# Side-chain swaps in a helical minibinder against a DUF2529 protein

The starting design is a 78-residue minibinder that lays its first and third helices against a largely helical surface of a DUF2529 domain-containing protein from Bacillaceae.

Target sequence: MSKIFTTQLIGRLQKISEQELDIEDAARLLAQALVGEGSIYIFGENDLRSVFLEAKYGQEPLQRVQEWTGDTFEQLSTADRVLIFSRNIANEQVVVLAKKLRSLQVPFVVVGSISVKDVNPVENLADVCINLHIDTGLVPDERGGRTMYPHAIAALYVYHSLKFRIDEIMEDYAFGS

Starting design: MSEERRARRRAAAKRFERRVRLWRRLIRDHPKLSPEDRERLDEIYERAKDDGLTMEERFALHRQLLQVKRDLRRAIAA

Folding the sequences together gives this model.
Amino acid sequence: MSKIFTTQLIGRLQKISEQELDIEDAARLLAQALVGEGSIYIFGENDLRSVFLEAKYGQEPLQRVQEWTGDTFEQLSTADRVLIFSRNIANEQVVVLAKKLRSLQVPFVVVGSISVKDVNPVENLADVCINLHIDTGLVPDERGGRTMYPHAIAALYVYHSLKFRIDEIMEDYAFGS
Amino acid sequence: MSEERRARRRAAAKRFERRVRLWRRLIRDHPKLSPEDRERLDEIYERAKDDGLTMEERFALHRQLLQVKRDLRRAIAA
């Protein structure tokens, strides 16, 4: 593994961590399902389904977590919260999900990358957006292109950041009730 | 309620108040923020100072804050 990749990855994780206000807002929004009678539904594009696996089967599971495939909506209520992970926030599937969730008044968070060249099409639909800052491969290849697209690592970093804040909020609720 | 639980409740209230204060500082004077939402933001902040709010009341205030933020993002995109 090149030293360049490690340095670039650390830089991206640092950029993600600078979104602490948005991460806190997202965590507080998600925690509302757990304080109430709802569930947290996690959608992951392709390999980002790994976030659901961490949430459900990891060392410290997130309570009342469900996998959401994005193709059924009748089980969702306004007590539920949805957390969407995608490589690209601007892709058409994410936009379709966001429009539907907004129309159903189900609060949701979108996590994914968006290029500085792109307009974020869900900026005014999602309750919170968190940028992964991976809009291109992190290192140059030998043919003038880019390689190494660690979206799954960055997505899991965001998930752990959210989980930490959710647990903090849930502990506050237990002591405040 | 134990003294430790009271301390955690007060700390949680202060963290929430700080969050609202920071968002208010960031967006209150934005030219696309409507006068109505500017007033709502001020009201949300004043209510957030009350450390006697229940957690449910703080969640309700937070949802109001997120609505103000979404209204602003909508106005910017227009």

Binder helix 1 runs from target F175, E171 and D172 toward target L21 and D25. Helix 3 starts at target Y173, crosses the target helix bearing D25, R28 and Q32, and ends beside target E123 to D127. All structures and outcomes here come from computation, with no affinity measured. Each candidate makes its swaps in the binder and is compared with the running best, initially the starting design.

## Salt bridges on the two helices

R8Q replaces a helix 1 arginine that forms a salt bridge with target E171 and rests against target F175. The candidate scores below the starting design. Glutamine still reaches F175 but loses the salt bridge, and binder W23 loses contact with target D22. The missing charge pair is the likely cost.

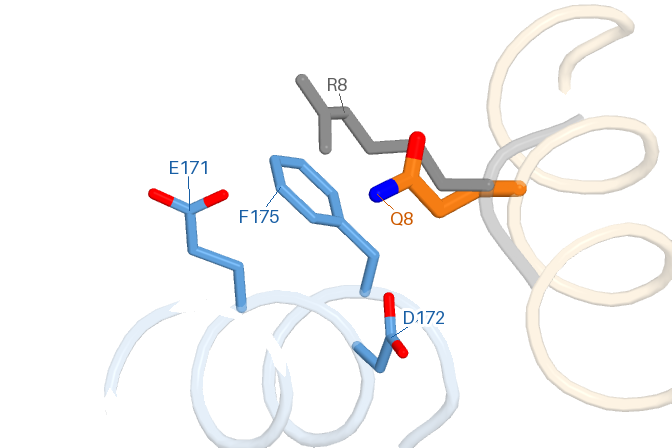
R8Q beside target E171, D172 and F175, with the old side chain gray, the new one orange and target residues blue. Each close-up shows one of several predicted models, with close polar atoms joined by dashes; the text follows the consensus of the predictions, so the two can differ.

K69I changes the helix 3 lysine that pairs with both D22 and D25 of the target. The predicted effect is strongly negative. The binder can no longer be placed with confidence, so new contacts are unknown. Isoleucine probably leaves neighboring carboxylates without their positive partner.

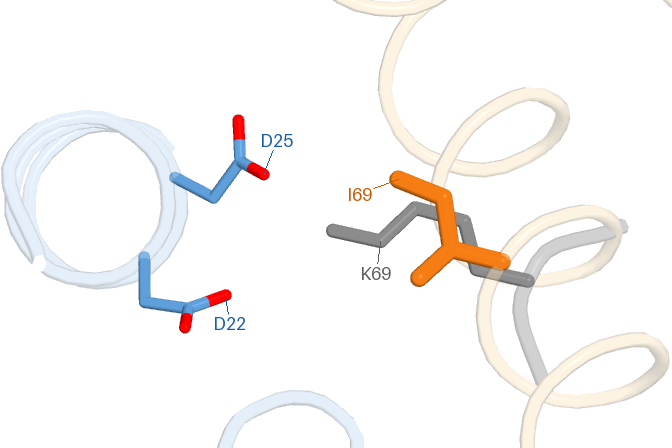
K69I with target D22 and D25.

## The rim near target L21 and N124

R74T alters a helix 3 arginine that only grazes target N124. The candidate comes out level with the running best and is not kept. Threonine grazes the same residue, which suggests that the long side chain contributes little here.

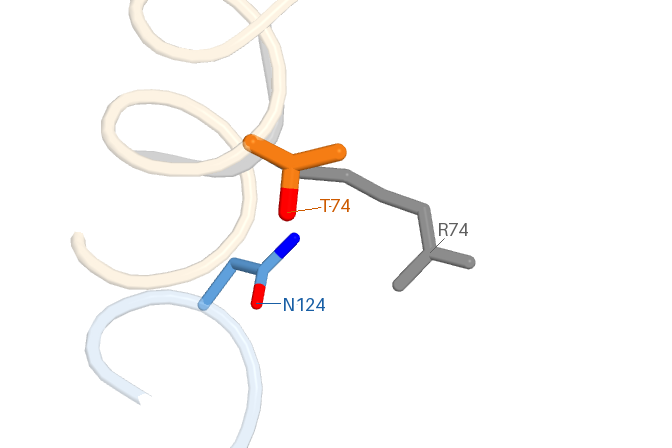
R74T next to target N124.

L22Y+R74G changes two marginal contacts, the helix 1 leucine that brushes target L21 and the arginine beside target N124. The pair is predicted to improve binding, and both swaps enter the running best. Tyrosine now lies against L21, while glycine stays in faint contact with N124. Fuller coverage of the target leucine may help, but neither swap is tested alone, so the credit cannot be assigned.

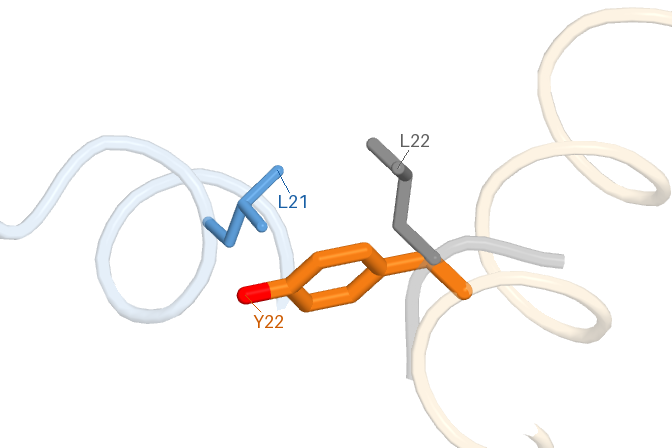
L22Y beside target L21.

## Along helix 3, from target E123 to Y173

R73H replaces an arginine that leans on target E123 and hydrogen-bonds to the backbone of target E123 and A126. This scores below the running best. Histidine touches target E123 and N124 but makes neither backbone bond. Being shorter and mostly neutral, it seems a poorer match for this oxygen-rich patch.

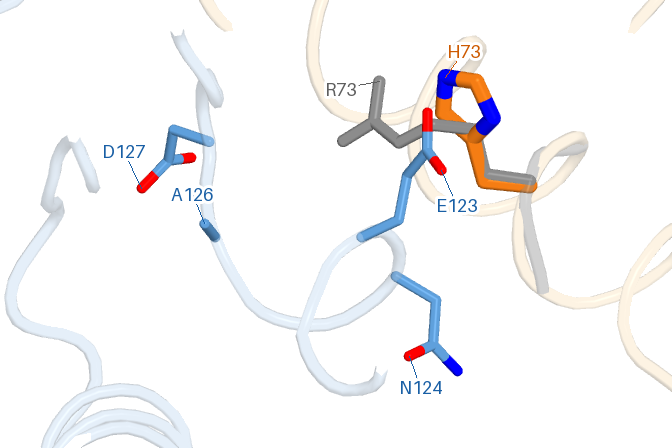
R73H among target E123, N124, A126 and D127.

R58L swaps a helix 3 arginine that has no lasting contact with the target. The predicted effect is negative. Leucine gains a contact with target Y173, so the contacts do not explain the decline.

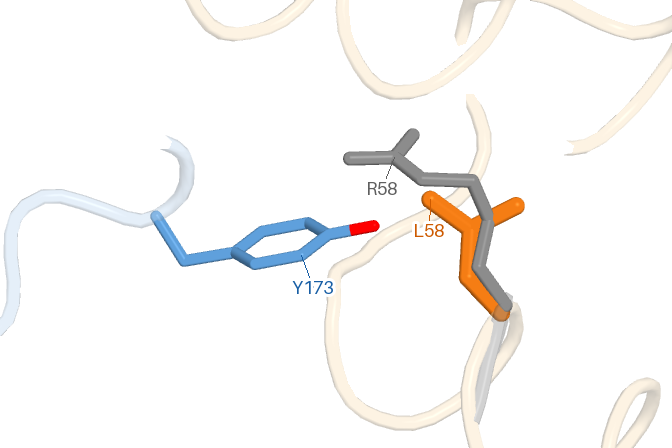
R58L near target Y173.

H62I+R73Y removes a histidine that hydrogen-bonds to target D25 and sits against target R28, along with the arginine that binds the target backbone around E123. The candidate scores far below the running best, and no reliable complex emerges. Isoleucine cannot supply the histidine's hydrogen bond and tyrosine lacks the arginine's charge, so either loss, or both, could be responsible.

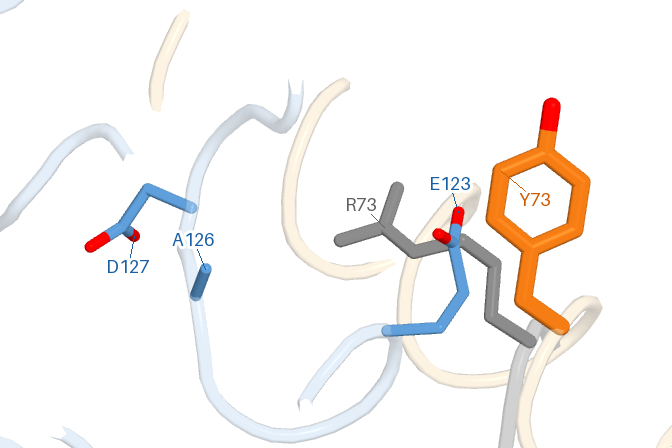
R73Y with target E123, A126 and D127.

## Helix 1 beside target L21

Y22E replaces the recently introduced binder tyrosine, which lies against target L21. It scores above the running best and is carried forward with R74G. Glutamate keeps the L21 contact, and the neighboring binder W23 gains contacts with target D22 and D25. An aromatic ring is evidently unnecessary at binder position 22, and the benefit may come from a better seated tryptophan.

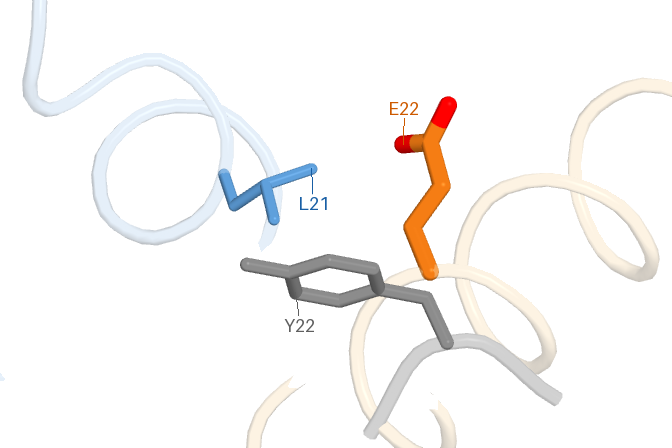
Y22E beside target L21.

## The acidic patches and the surface around target D25

R15Y+R70E changes two arginines. Binder R15 pairs with target D172, while binder R70 pairs with target D127 and touches target R102, N124 and L125. The swaps are predicted to impair binding severely, leaving the binder's placement uncertain. Glutamate might relieve repulsion from R102, but it would face D127 with a like charge. Giving up both salt bridges probably outweighs any relief.

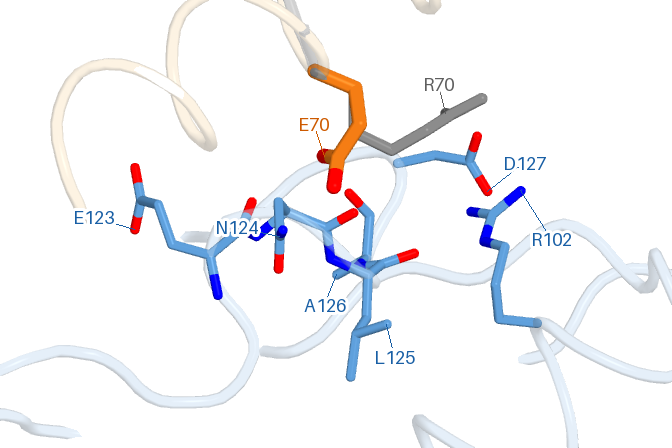
R70E laid onto the earlier design's pose, near target R102, N124, L125 and D127.

W23Y+H62L alters two residues that hydrogen-bond to target D25. The tryptophan also covers target L21 and D22, and the histidine meets target R28. The result falls far below the running best, with no dependable model of the complex. Leucine has no side-chain donor and tyrosine places its donor differently from tryptophan, so the network around D25 plausibly breaks down.

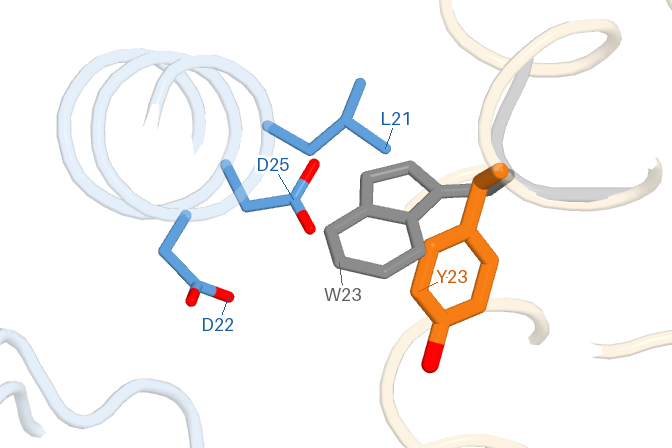
W23Y with target L21, D22 and D25.

R19A+L66K replaces an arginine that touches target L21 and pairs with target E24, and a leucine seated against target D25 and L29. The predicted effect is large and negative, and the new contacts cannot be read reliably. Alanine would leave surface uncovered, while lysine would bring a charge beside nonpolar L29. Their separate costs are unknown.

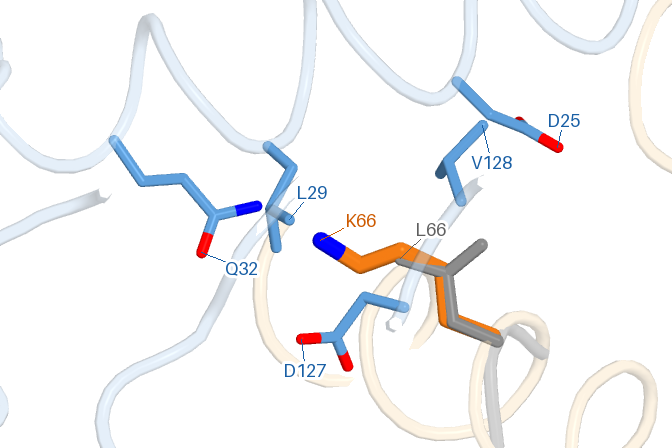
L66K laid onto the earlier design's pose, among target D25, L29, Q32, D127 and V128.

A48S+H62F combines a helix 2 position that makes no persistent target contact with the histidine bonded to target D25. This candidate scores below the running best. Phenylalanine lies against target D25, R28 and L29 without the hydrogen bond, and binder L66 loses its contact with L29. The ring seems to replace the histidine's bulk but not its polar role, though an effect of the serine cannot be excluded.

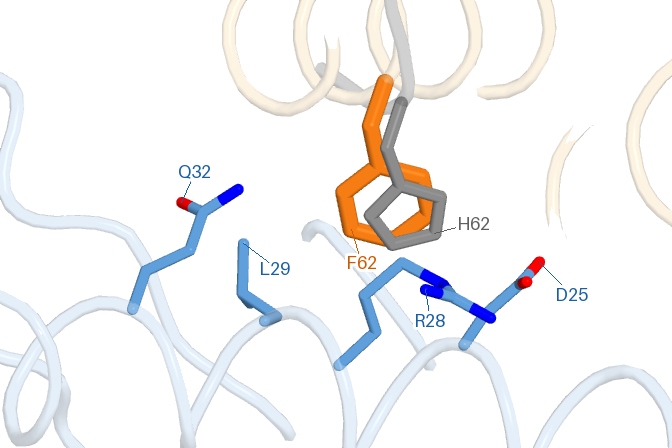
H62F facing target D25, R28, L29 and Q32.

## Around the target's C-terminal helix

R9K changes a helix 1 arginine that rests on target G176. Predicted binding is essentially unchanged, and the swap is not kept. Lysine holds the same contact, so either long basic side chain appears to serve. Elsewhere, binder R15 gains a salt bridge to target E168, while binder M55 loses touch with target D172.

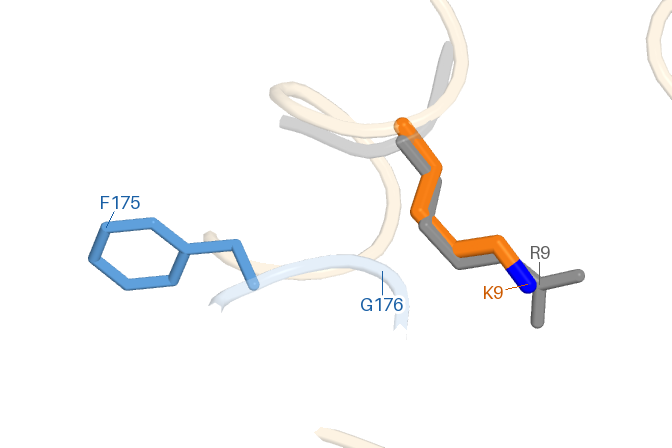
R9K near target F175 and G176.

F59H replaces the helix 3 phenylalanine nestled among target R28, Q32, V35 and I169. This single swap is predicted to impair binding sharply, and no trustworthy arrangement is found. A smaller, more polar ring probably suits the nonpolar surface of V35 and I169 poorly.

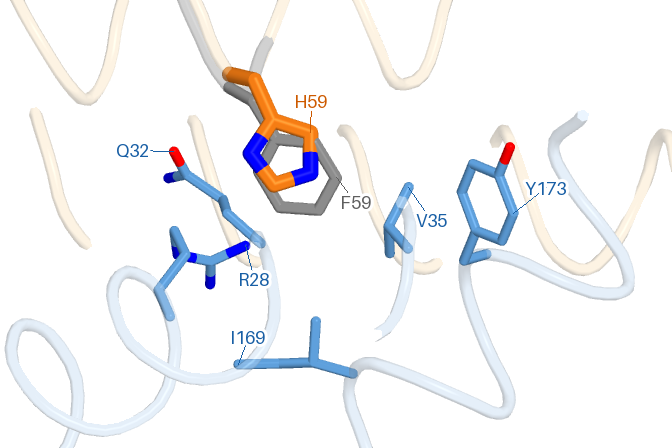
F59H laid onto the earlier design's pose, among target R28, Q32, V35, I169 and Y173.

M55H swaps a methionine that stretches across target D172, Y173 and G176. It scores below the running best. Histidine retains only the Y173 contact, suggesting that a flexible chain follows this surface better than a rigid ring.

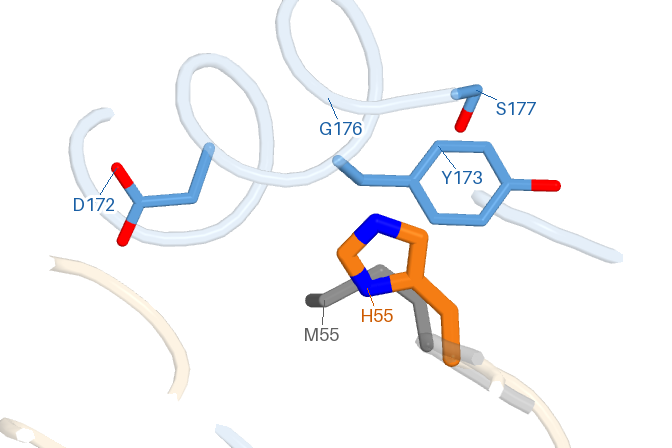
M55H beside target D172, Y173, G176 and S177.

## Opposite target E123 and E24

R73K changes the arginine that, in the running best, pairs with target E123 and hydrogen-bonds to the backbone of target E123, A126 and D127. The predicted effect is about neutral, and arginine stays. Lysine loses the backbone bonds but keeps the salt bridge and touches target N124. Set beside R73H, this suggests that reach and positive charge matter more than those particular bonds.

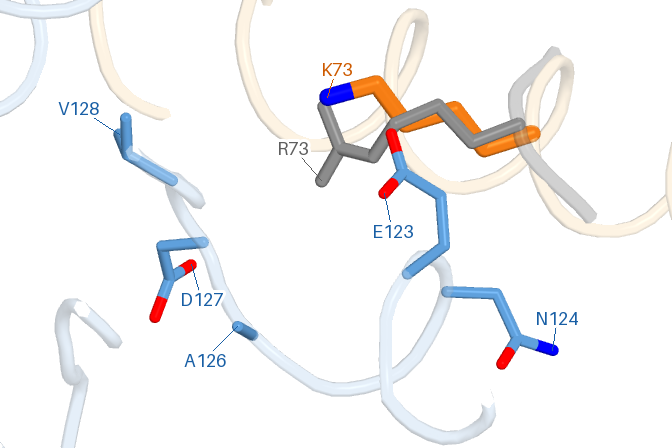
R73K among target E123, N124, A126, D127 and V128.

R19F replaces the helix 1 arginine that touches target L21 and pairs with target E24, close to the like charge of target R165. The candidate scores above the running best and takes its place. Phenylalanine spreads over target E24, D25 and R28. Binder R15 gains a salt bridge to target E168 and binder R9 a hydrogen bond to the backbone of target F175, although binder F59 loses touch with R28. The ring's coverage and the removal of repulsion plausibly outweigh the lost pairing with E24.

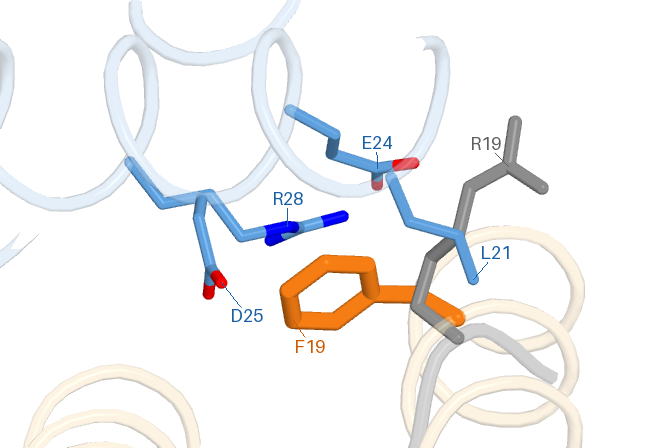
R19F with target L21, E24, D25 and R28.

## The whole interface

The best design of the series carries R19F+L22E+R74G. It scores far above the start, and its interface is predicted with confidence.

Final design: MSEERRARRRAAAKRFERFVREWRRLIRDHPKLSPEDRERLDEIYERAKDDGLTMEERFALHRQLLQVKRDLRGAIAA

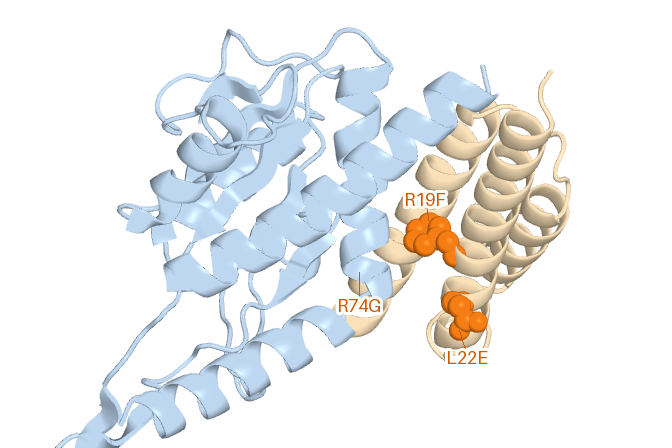
The final complex, with the target pale blue, the binder pale orange and the side chains that differ from the start as orange spheres.

The predictions favor a binder with an aromatic center flanked by positive charges. On the binder, phenylalanine suits position 59, against target Q32, V35 and I169, and position 19, over target E24, D25 and R28. Flexible M55 suits the surface around target Y173. Target D25 is best served by binder K69 together with hydrogen bonds from W23 and H62, although the evidence for those two rings comes from paired swaps.

Toward the edges, the predictions favor long basic side chains opposite target acids: binder R8 at target E171, arginine or lysine at binder position 73 by target E123 and, less certainly, binder R15 and R70 at target D172 and D127. Glutamate does best among the residues tried at binder position 22, while positions 9 and 74 tolerate the swaps tested.

The predictions argue against neutralizing binder K69 or R8, removing the hydrogen bonds to target D25, or putting histidine at binder positions 55, 59 or 73. They also disfavor leucine at binder position 58, despite the contact it adds.